# Designing a minibinder against a tail assembly chaperone

The starting design is a 94-residue helical minibinder that lays its third helix against a tail assembly chaperone from an unclassified Pseudonocardia (the target sequence may be just one domain). All structures and binding effects here are computed, not measured, and may be mistaken.

Target: MSTPVPNRKERRSWNRMVAEARNVTAEIPVTDEPGDVVVVHIPTAESLQSLQELQRKGDFAGAVSVLIGKDNYERLARAARGGARPDDDADDKAEGGAPFTAWRDLIVDVMTDLNLGGPGASPER

Starting design: SEAEELLEKLEKLIEFVKKLIEKLKKEKPEMKKELDETLELAEEVEKEVKKIKKEEDKDLEKIKYLYRRTMGILYFLYIIFGVGKEIAEFFAKN

Here is the predicted structure of the unmutated complex.
């Protein structure tokens, strides 16, 4: 469904700006099962407010949670532990249940898909 | 051409990302391994750029993708390590 462009040469309404930003997503498959995906949206301004302090503290899980959302972070961390809860003793030595490079690759892929500052904006969304 | 212009910008962006990673390795030696692994991602993009430079017809859509991927690496560095001043200075020059 296409969203009409406002007829005037003035600013888009706030609600239109919000709707358009919400349509920008990155979808990350969690498992090989069809439909088992997480959807990442552009972070809100409120979530970004804490980012500098999290970086200063070295709080990796917090910084990733700002980018992808806390619920998505927890789901991906759980999947990395084979579905076990955080208090199970299987593979919980890694940060968030997954190696650093897995989280790095996720962030790179998410930011590639969100395309927040580059040419070649998302063709469909 | 648009492809040649973007390729030039991409090369500058890759070089900046690599220099930023080297700077971070000096500032955060405890993360040297992680930063070296991230440098490998930038080097993979650089290899793809070298292949494109050899091609008679430069693939603009591939160049756009590689630019987005390099920006993804830069945003990863920003989200995890900050470095906003260095990023702002780079884009002010370019």
């Amino acid at each position: 469904m296409s969203t009409p462009v406002p007829n005037r040469k003035e600013r888009r309404s706030w609600n239109r700006m919000v709707a358009e930003a919400r349509n920008v997503t990155a979808e990350i498959p969690v498992t090989d099962e069809p439909g088992d995906v997480v959807v990442v949206h552009i972070p809100t301004a409120e979530s970004l407010q804490s980012l500098q302090e999290l970086q200063r503290k070295g709080d990796f899980a917090g910084a990733v949670s700002v980018l992808i959302g806390k619920d998505n972070y927890e789901r991906l961390a759980r999947a990395a532990r084979g579905g076990a809860r955080p208090d199970d003793d299987a593979d919980d030595k890694a940060e968030g249940g997954a190696p650093f490079t897995a989280w790095r690759d996720l962030i790179v892929d998410v930011m590639t898909d969100l395309n927040l500052g580059g040419p070649g904006a998302s063709p469909e969304r | 051409s648009e492809a040649e212009e973007l390729l030039e910008k991409l090369e500058k962006l890759i070089e900046f990302v690599k220099k930023l990673i080297e700077k971070l390795k000096k500032e955060k030696p405890e993360m040297k391994k992680e930063l070296d692994e991230t440098l490998e991602l930038a080097e993979e993009v650089e290899k793809e750029v070298k292949k494109i430079k050899k091609e008679e017809d430069k693939d603009l859509e591939k160049i756009k993708y590689l630019y987005r991927r390099t920006m993804g690496i830069l945003y990863f560095l920003y989200i995890i390590f900050g470095v906003g001043k260095e990023i702002a200075e780079f884009f002010a020059k370019n």

The binder's helix 3 meets a largely nonpolar patch that includes target F60, A63, I107, V108 and M111, and reaches the loop running on from target N115. Helix 2 lies alongside, against target F100, T101 and R104. Every swap is in the binder, and each mutant is built from and compared with the parent, the best design so far.

## 1. F76E

Binder F76, in helix 3, rests against target F100, R104, I107 and V108. In the model, does F76E tighten or loosen the complex?

It loosens it greatly, leaving no reliable pose, so the parent stays. Burying a carboxylate among nonpolar groups is probably too costly, even with R104 nearby.

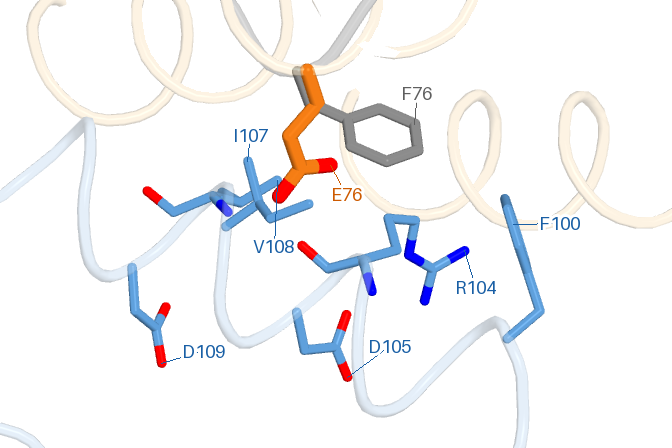
F76E laid onto the parent's pose near target F100, R104, I107 and V108, with the old side chain gray, the new one orange and target residues blue. Throughout, dashed lines are the polar contacts of just the one model drawn; the text counts only contacts that most of the models share.

## 2. K64L

Binder K64, in helix 3, touches target G120. Do the predictions give a reason to prioritize K64L?

No particular reason: predicted binding is about the same, and the parent stays. L64 only grazes target P119, which suggests that this position contributes little.

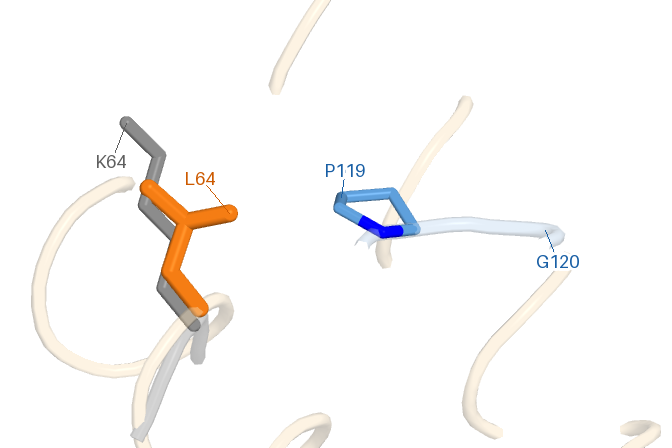
K64L beside target P119 and G120.

## 3. F76L

Binder F76 still sits among target F100, R104, I107 and V108. Is predicted binding lower or higher after F76L?

Higher, and this mutant becomes the parent. L76 keeps R104, I107 and V108 but gives up F100. In helix 2, binder E37 now reaches F100, L41 meets V108, and E40 forms a salt bridge with R104, while the binder's L6 and T38 lose their contacts. A smaller side chain that is still hydrophobic may let helix 2 settle more favorably.

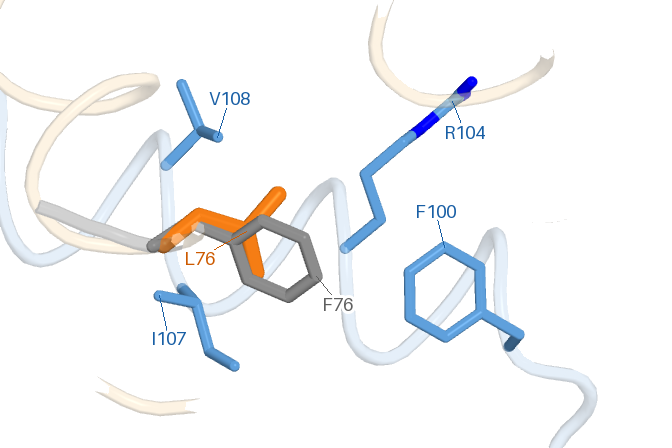
F76L among target F100, R104, I107 and V108.

## 4. E15K and Y75G

Binder E15, in helix 1, has no lasting target contact. Binder Y75, in helix 3, lies against target M111 and L116 and hydrogen-bonds to the L116 backbone. Going by the model, would you regret ordering E15K with Y75G?

No, predicted binding improves, and both swaps carry forward. K15 also stays clear of the target, G75 merely brushes M111, and binder Y65 leaves target T112. Lost contacts do not explain a gain. Removing the ring may relieve crowding near the target's loop, but neither swap is tested alone.

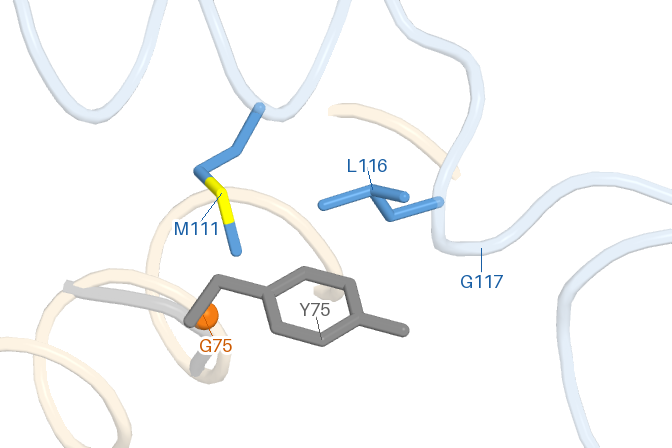
Y75G near target M111, L116 and G117.

## 5. E37R and R68M

Binder E37, in helix 2, touches target F100 and T101 and makes a backbone hydrogen bond with R104. Binder R68, in helix 3, touches target N115 and hydrogen-bonds to the T112 backbone. True or false: the mutant with E37R and R68M is predicted to bind about as well as the parent?

False. It is predicted to bind far worse, with no dependable pose, and is dropped. R37 may repel target R104, and methionine cannot replace arginine's side-chain hydrogen bond. Either or both could be responsible.

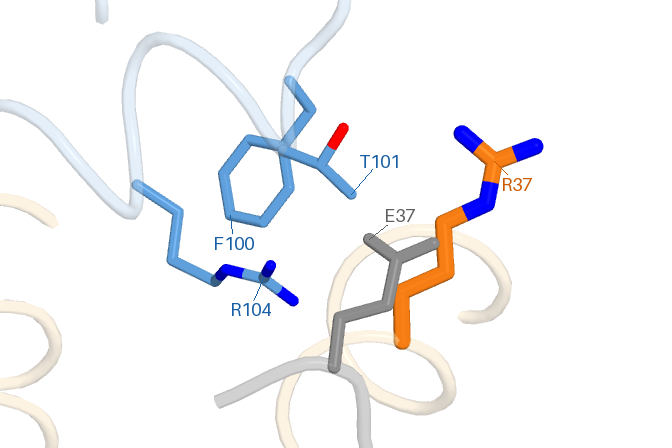
E37R near target F100, T101 and R104.

## 6. N94Q

Binder N94, the last residue of the chain, makes no steady contact with the target. If N94Q is introduced, is binding predicted to drop?

No, it is predicted to stay level, and the parent stays. Q94 finds no partner either, as might be expected of a similar amide on a free end.

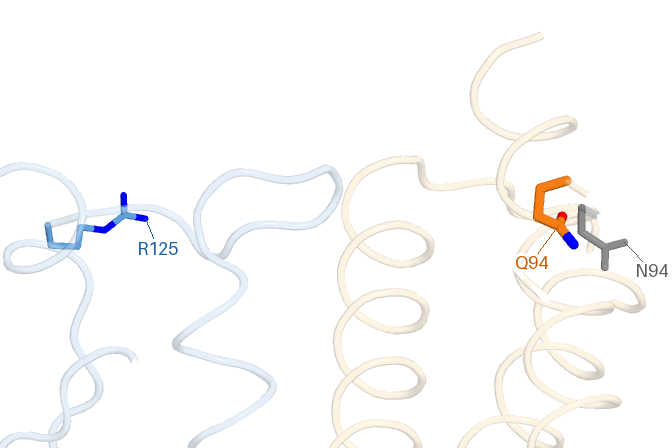
N94Q with target R125.

## 7. E34Y and G75H

Binder E34, in helix 2, leans on target F100, while binder G75 just brushes target M111. Do E34Y and G75H together tighten or loosen the modelled complex?

They loosen it greatly and are discarded. Y34 still meets F100, H75 presses on M111 and L116, and binder L6 and Y67 gain contacts with the target's loop. Added contact need not help. Renewed crowding at position 75 is plausible, though Y34 could also be at fault.

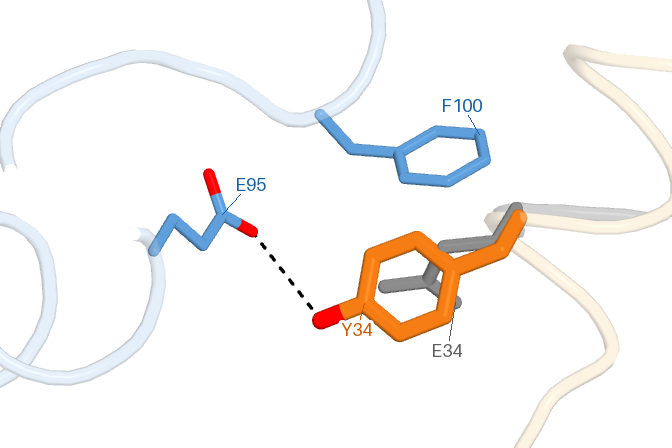
E34Y near target E95 and F100.

## 8. M71L

Binder M71, in helix 3, lies against target G117. Should the predictions lead you to prioritize M71L?

Not particularly: computed binding is essentially unchanged, so M71 stays. Leucine makes the same contact, suggesting that either nonpolar side chain can cover this stretch of backbone.

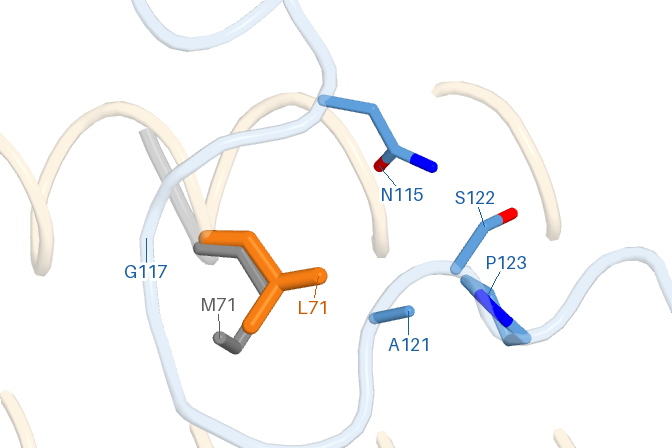
M71L near target N115, G117, A121 and S122.

## 9. I79Y

Binder I79, in helix 3, nestles against target A63, L67 and M111 and makes a backbone hydrogen bond with Q55. Is modelled binding lower or higher after I79Y?

Lower, so I79 stays. Y79 keeps Q55, L67 and M111 and reaches L48, L51 and L116, but loses A63. Binder I80 and F81 find new contacts, while L76 leaves target R104, Y78 leaves L51, and I80 leaves I107. The large ring seems to fit only by displacing its neighbors.

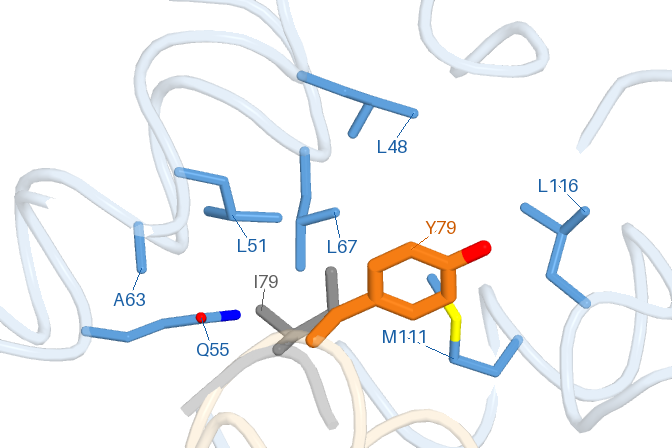
I79Y among target L48, L51, Q55, A63, L67, M111 and L116.

## 10. G82T

Binder G82, in the loop after helix 3, lightly touches target Q55. On the predictions, is G82T an order you would regret?

Probably: predicted binding gets worse, and the parent stays. T82 only skims target Q52 and Q55. Binder F81 gains a backbone hydrogen bond with Q55, and I80 trades target I107 for F100. The turn may need backbone angles that suit glycine better than branched threonine.

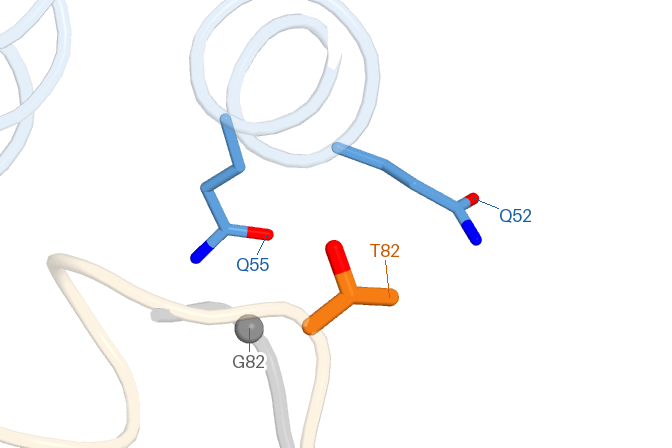
G82T beside target Q52 and Q55.

## 11. F91Y

Binder F91, in helix 4, has no persistent target contact. True or false: the F91Y mutant and the parent are predicted to bind about equally?

False. The mutant is predicted to bind better and becomes the parent. Y91 hydrogen-bonds to the backbone of target G117 and lies against G117, P119, G120 and A121. Binder Y78 gains G118 and P119, and I87 gains G118. A glycine-rich loop leaves its backbone accessible, so the added hydroxyl probably anchors it where other side chains can pack against it.

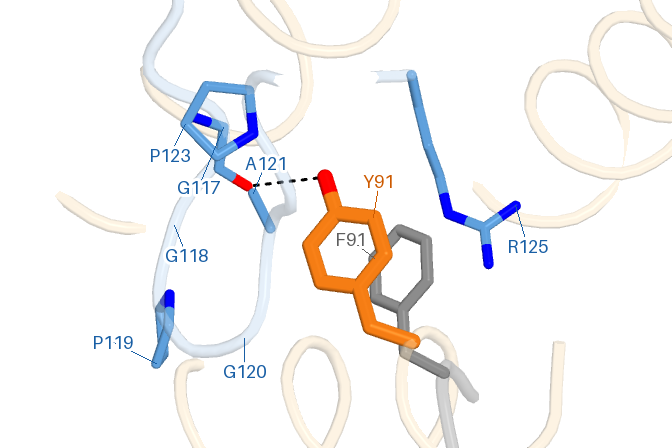
F91Y beside the target loop from G117 to A121.

## 12. G75L and Y91F

Binder G75 lies in light contact with target M111, G117 and G118, and binder Y91 holds the loop from G117 to A121. With G75L and Y91F introduced, is binding predicted to drop?

Yes, steeply, and neither swap is kept. L75 presses on M111 and L116, while F91 lets go of the loop. Binder Y78 loses G118 and P119 and I79 loses M111, although L6, Y65 and Y67 gain contacts. Mutant 11 implies that removing the hydroxyl has a cost, and bulk at position 75 may add to it.

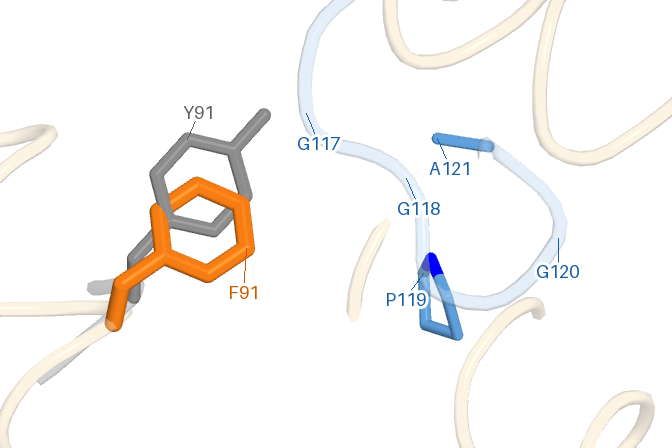
Y91F beside the target loop from G117 to A121.

## 13. E40K and L76K

Binder E40, in helix 2, forms a salt bridge with target R104, and binder L76 sits against R104, I107 and V108. In the model, do E40K and L76K tighten or loosen the complex?

They loosen it severely, with no credible pose, so the parent stays. Both put positive charge near R104, and K76 would also bury a charge among nonpolar groups. Their separate effects are unknown.

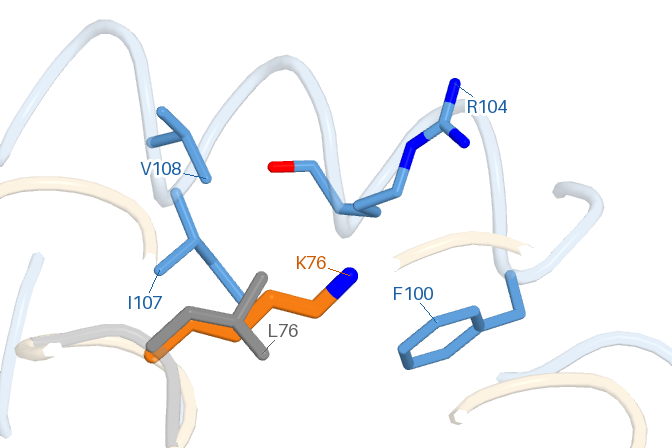
L76K laid onto the parent's pose near target F100, R104, I107 and V108.

## 14. E37K and R69Q

Binder E37 contacts target F100, T101 and R104. Binder R69, in helix 3, lies along target V108 and forms a salt bridge with D109. Should the model persuade you to prioritize E37K with R69Q?

No, predicted binding falls sharply, and the pair is set aside. K37 keeps the old contacts, but Q69 only grazes V108 and T112. The R69–D109 and E40–R104 salt bridges both disappear, and binder Y78 leaves the loop. Poorer charge pairing is the likely cause, though the blame cannot be divided.

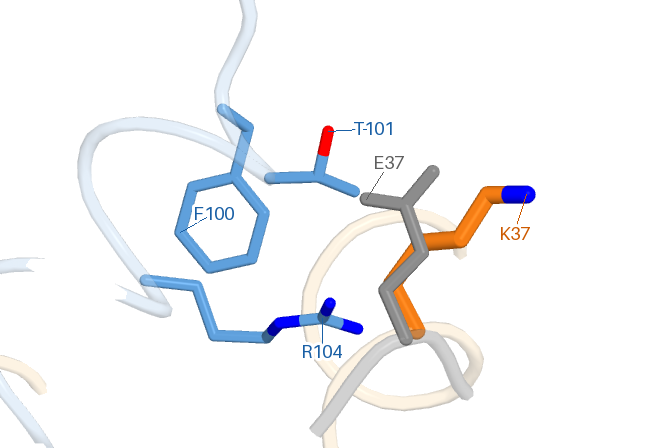
E37K near target F100, T101 and R104.

## 15. A88L

Binder A88, in helix 4, touches target P119. Is computed binding lower or higher after A88L?

Lower, so alanine stays. L88 has no steady target contact, binder Y78 loses G118 and P119, and I87 loses G118. Leucine probably takes up space that the target's loop needs.

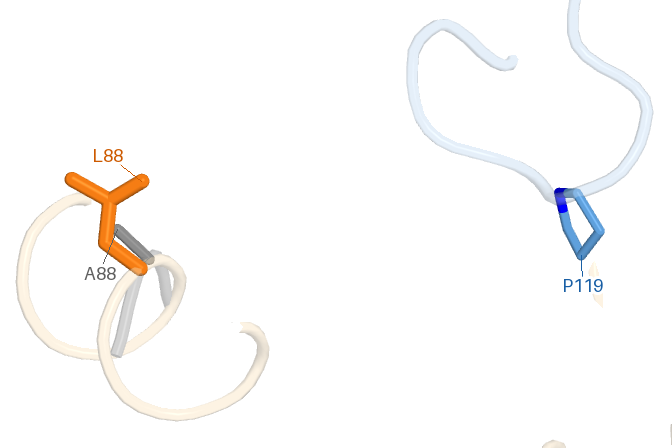
A88L near target P119.

## 16. R69G

Binder R69 rests on target V108 and pairs with D109. Judging by predicted binding, would you regret ordering R69G?

Very likely: predicted binding is far worse, and the parent stays. G69 scarcely reaches V108 and T112, and the salt bridge is gone. Binder L41 loses V108 and Y78 loses the loop, though M71 gains G118. Glycine may also weaken the helix, but the similar result with Q69 in mutant 14 suggests that the charge pair matters.

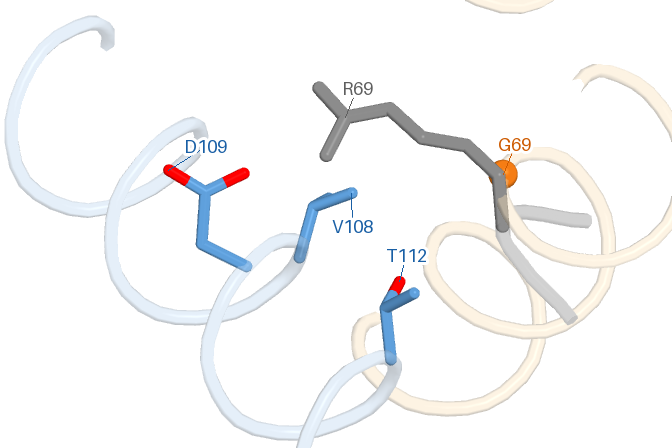
R69G near target V108, D109 and T112.

## What this target wants from a binder

The best design is mutant 11, carrying E15K, Y75G, F76L and F91Y. It is predicted to bind far better than the start, with a confidently modelled interface.

Final design: SEAEELLEKLEKLIKFVKKLIEKLKKEKPEMKKELDETLELAEEVEKEVKKIKKEEDKDLEKIKYLYRRTMGILGLLYIIFGVGKEIAEFYAKN

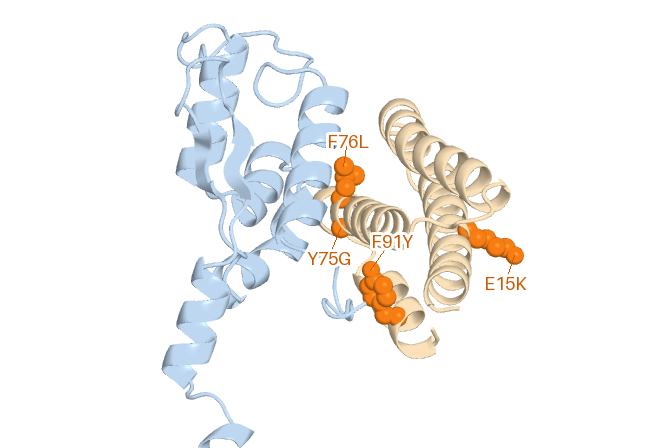
The whole final complex, with the target pale blue, the binder pale orange and side chains that differ from the start as orange spheres.

The predictions favor an aliphatic core on helix 3: binder I73 and L76 against target V108, I79 against A63 and M111, and I80 against F60 and I107. At its edge they favor opposite charges, with binder R69 facing target D109 and E40 facing R104, supported by E37 and R68. For the target's glycine-rich loop, they favor binder Y91 bonding to the G117 backbone, with Y78, I87 and a small A88 around P119. Binder positions 64, 71 and 94 tolerate the swaps tried.

The predictions argue against charge at binder position 76, a large ring at 79, threonine at 82, bulk at 88 and loss of R69. They also favor glycine at 75 and disfavor added positive charge near target R104, though both lessons rest on paired swaps.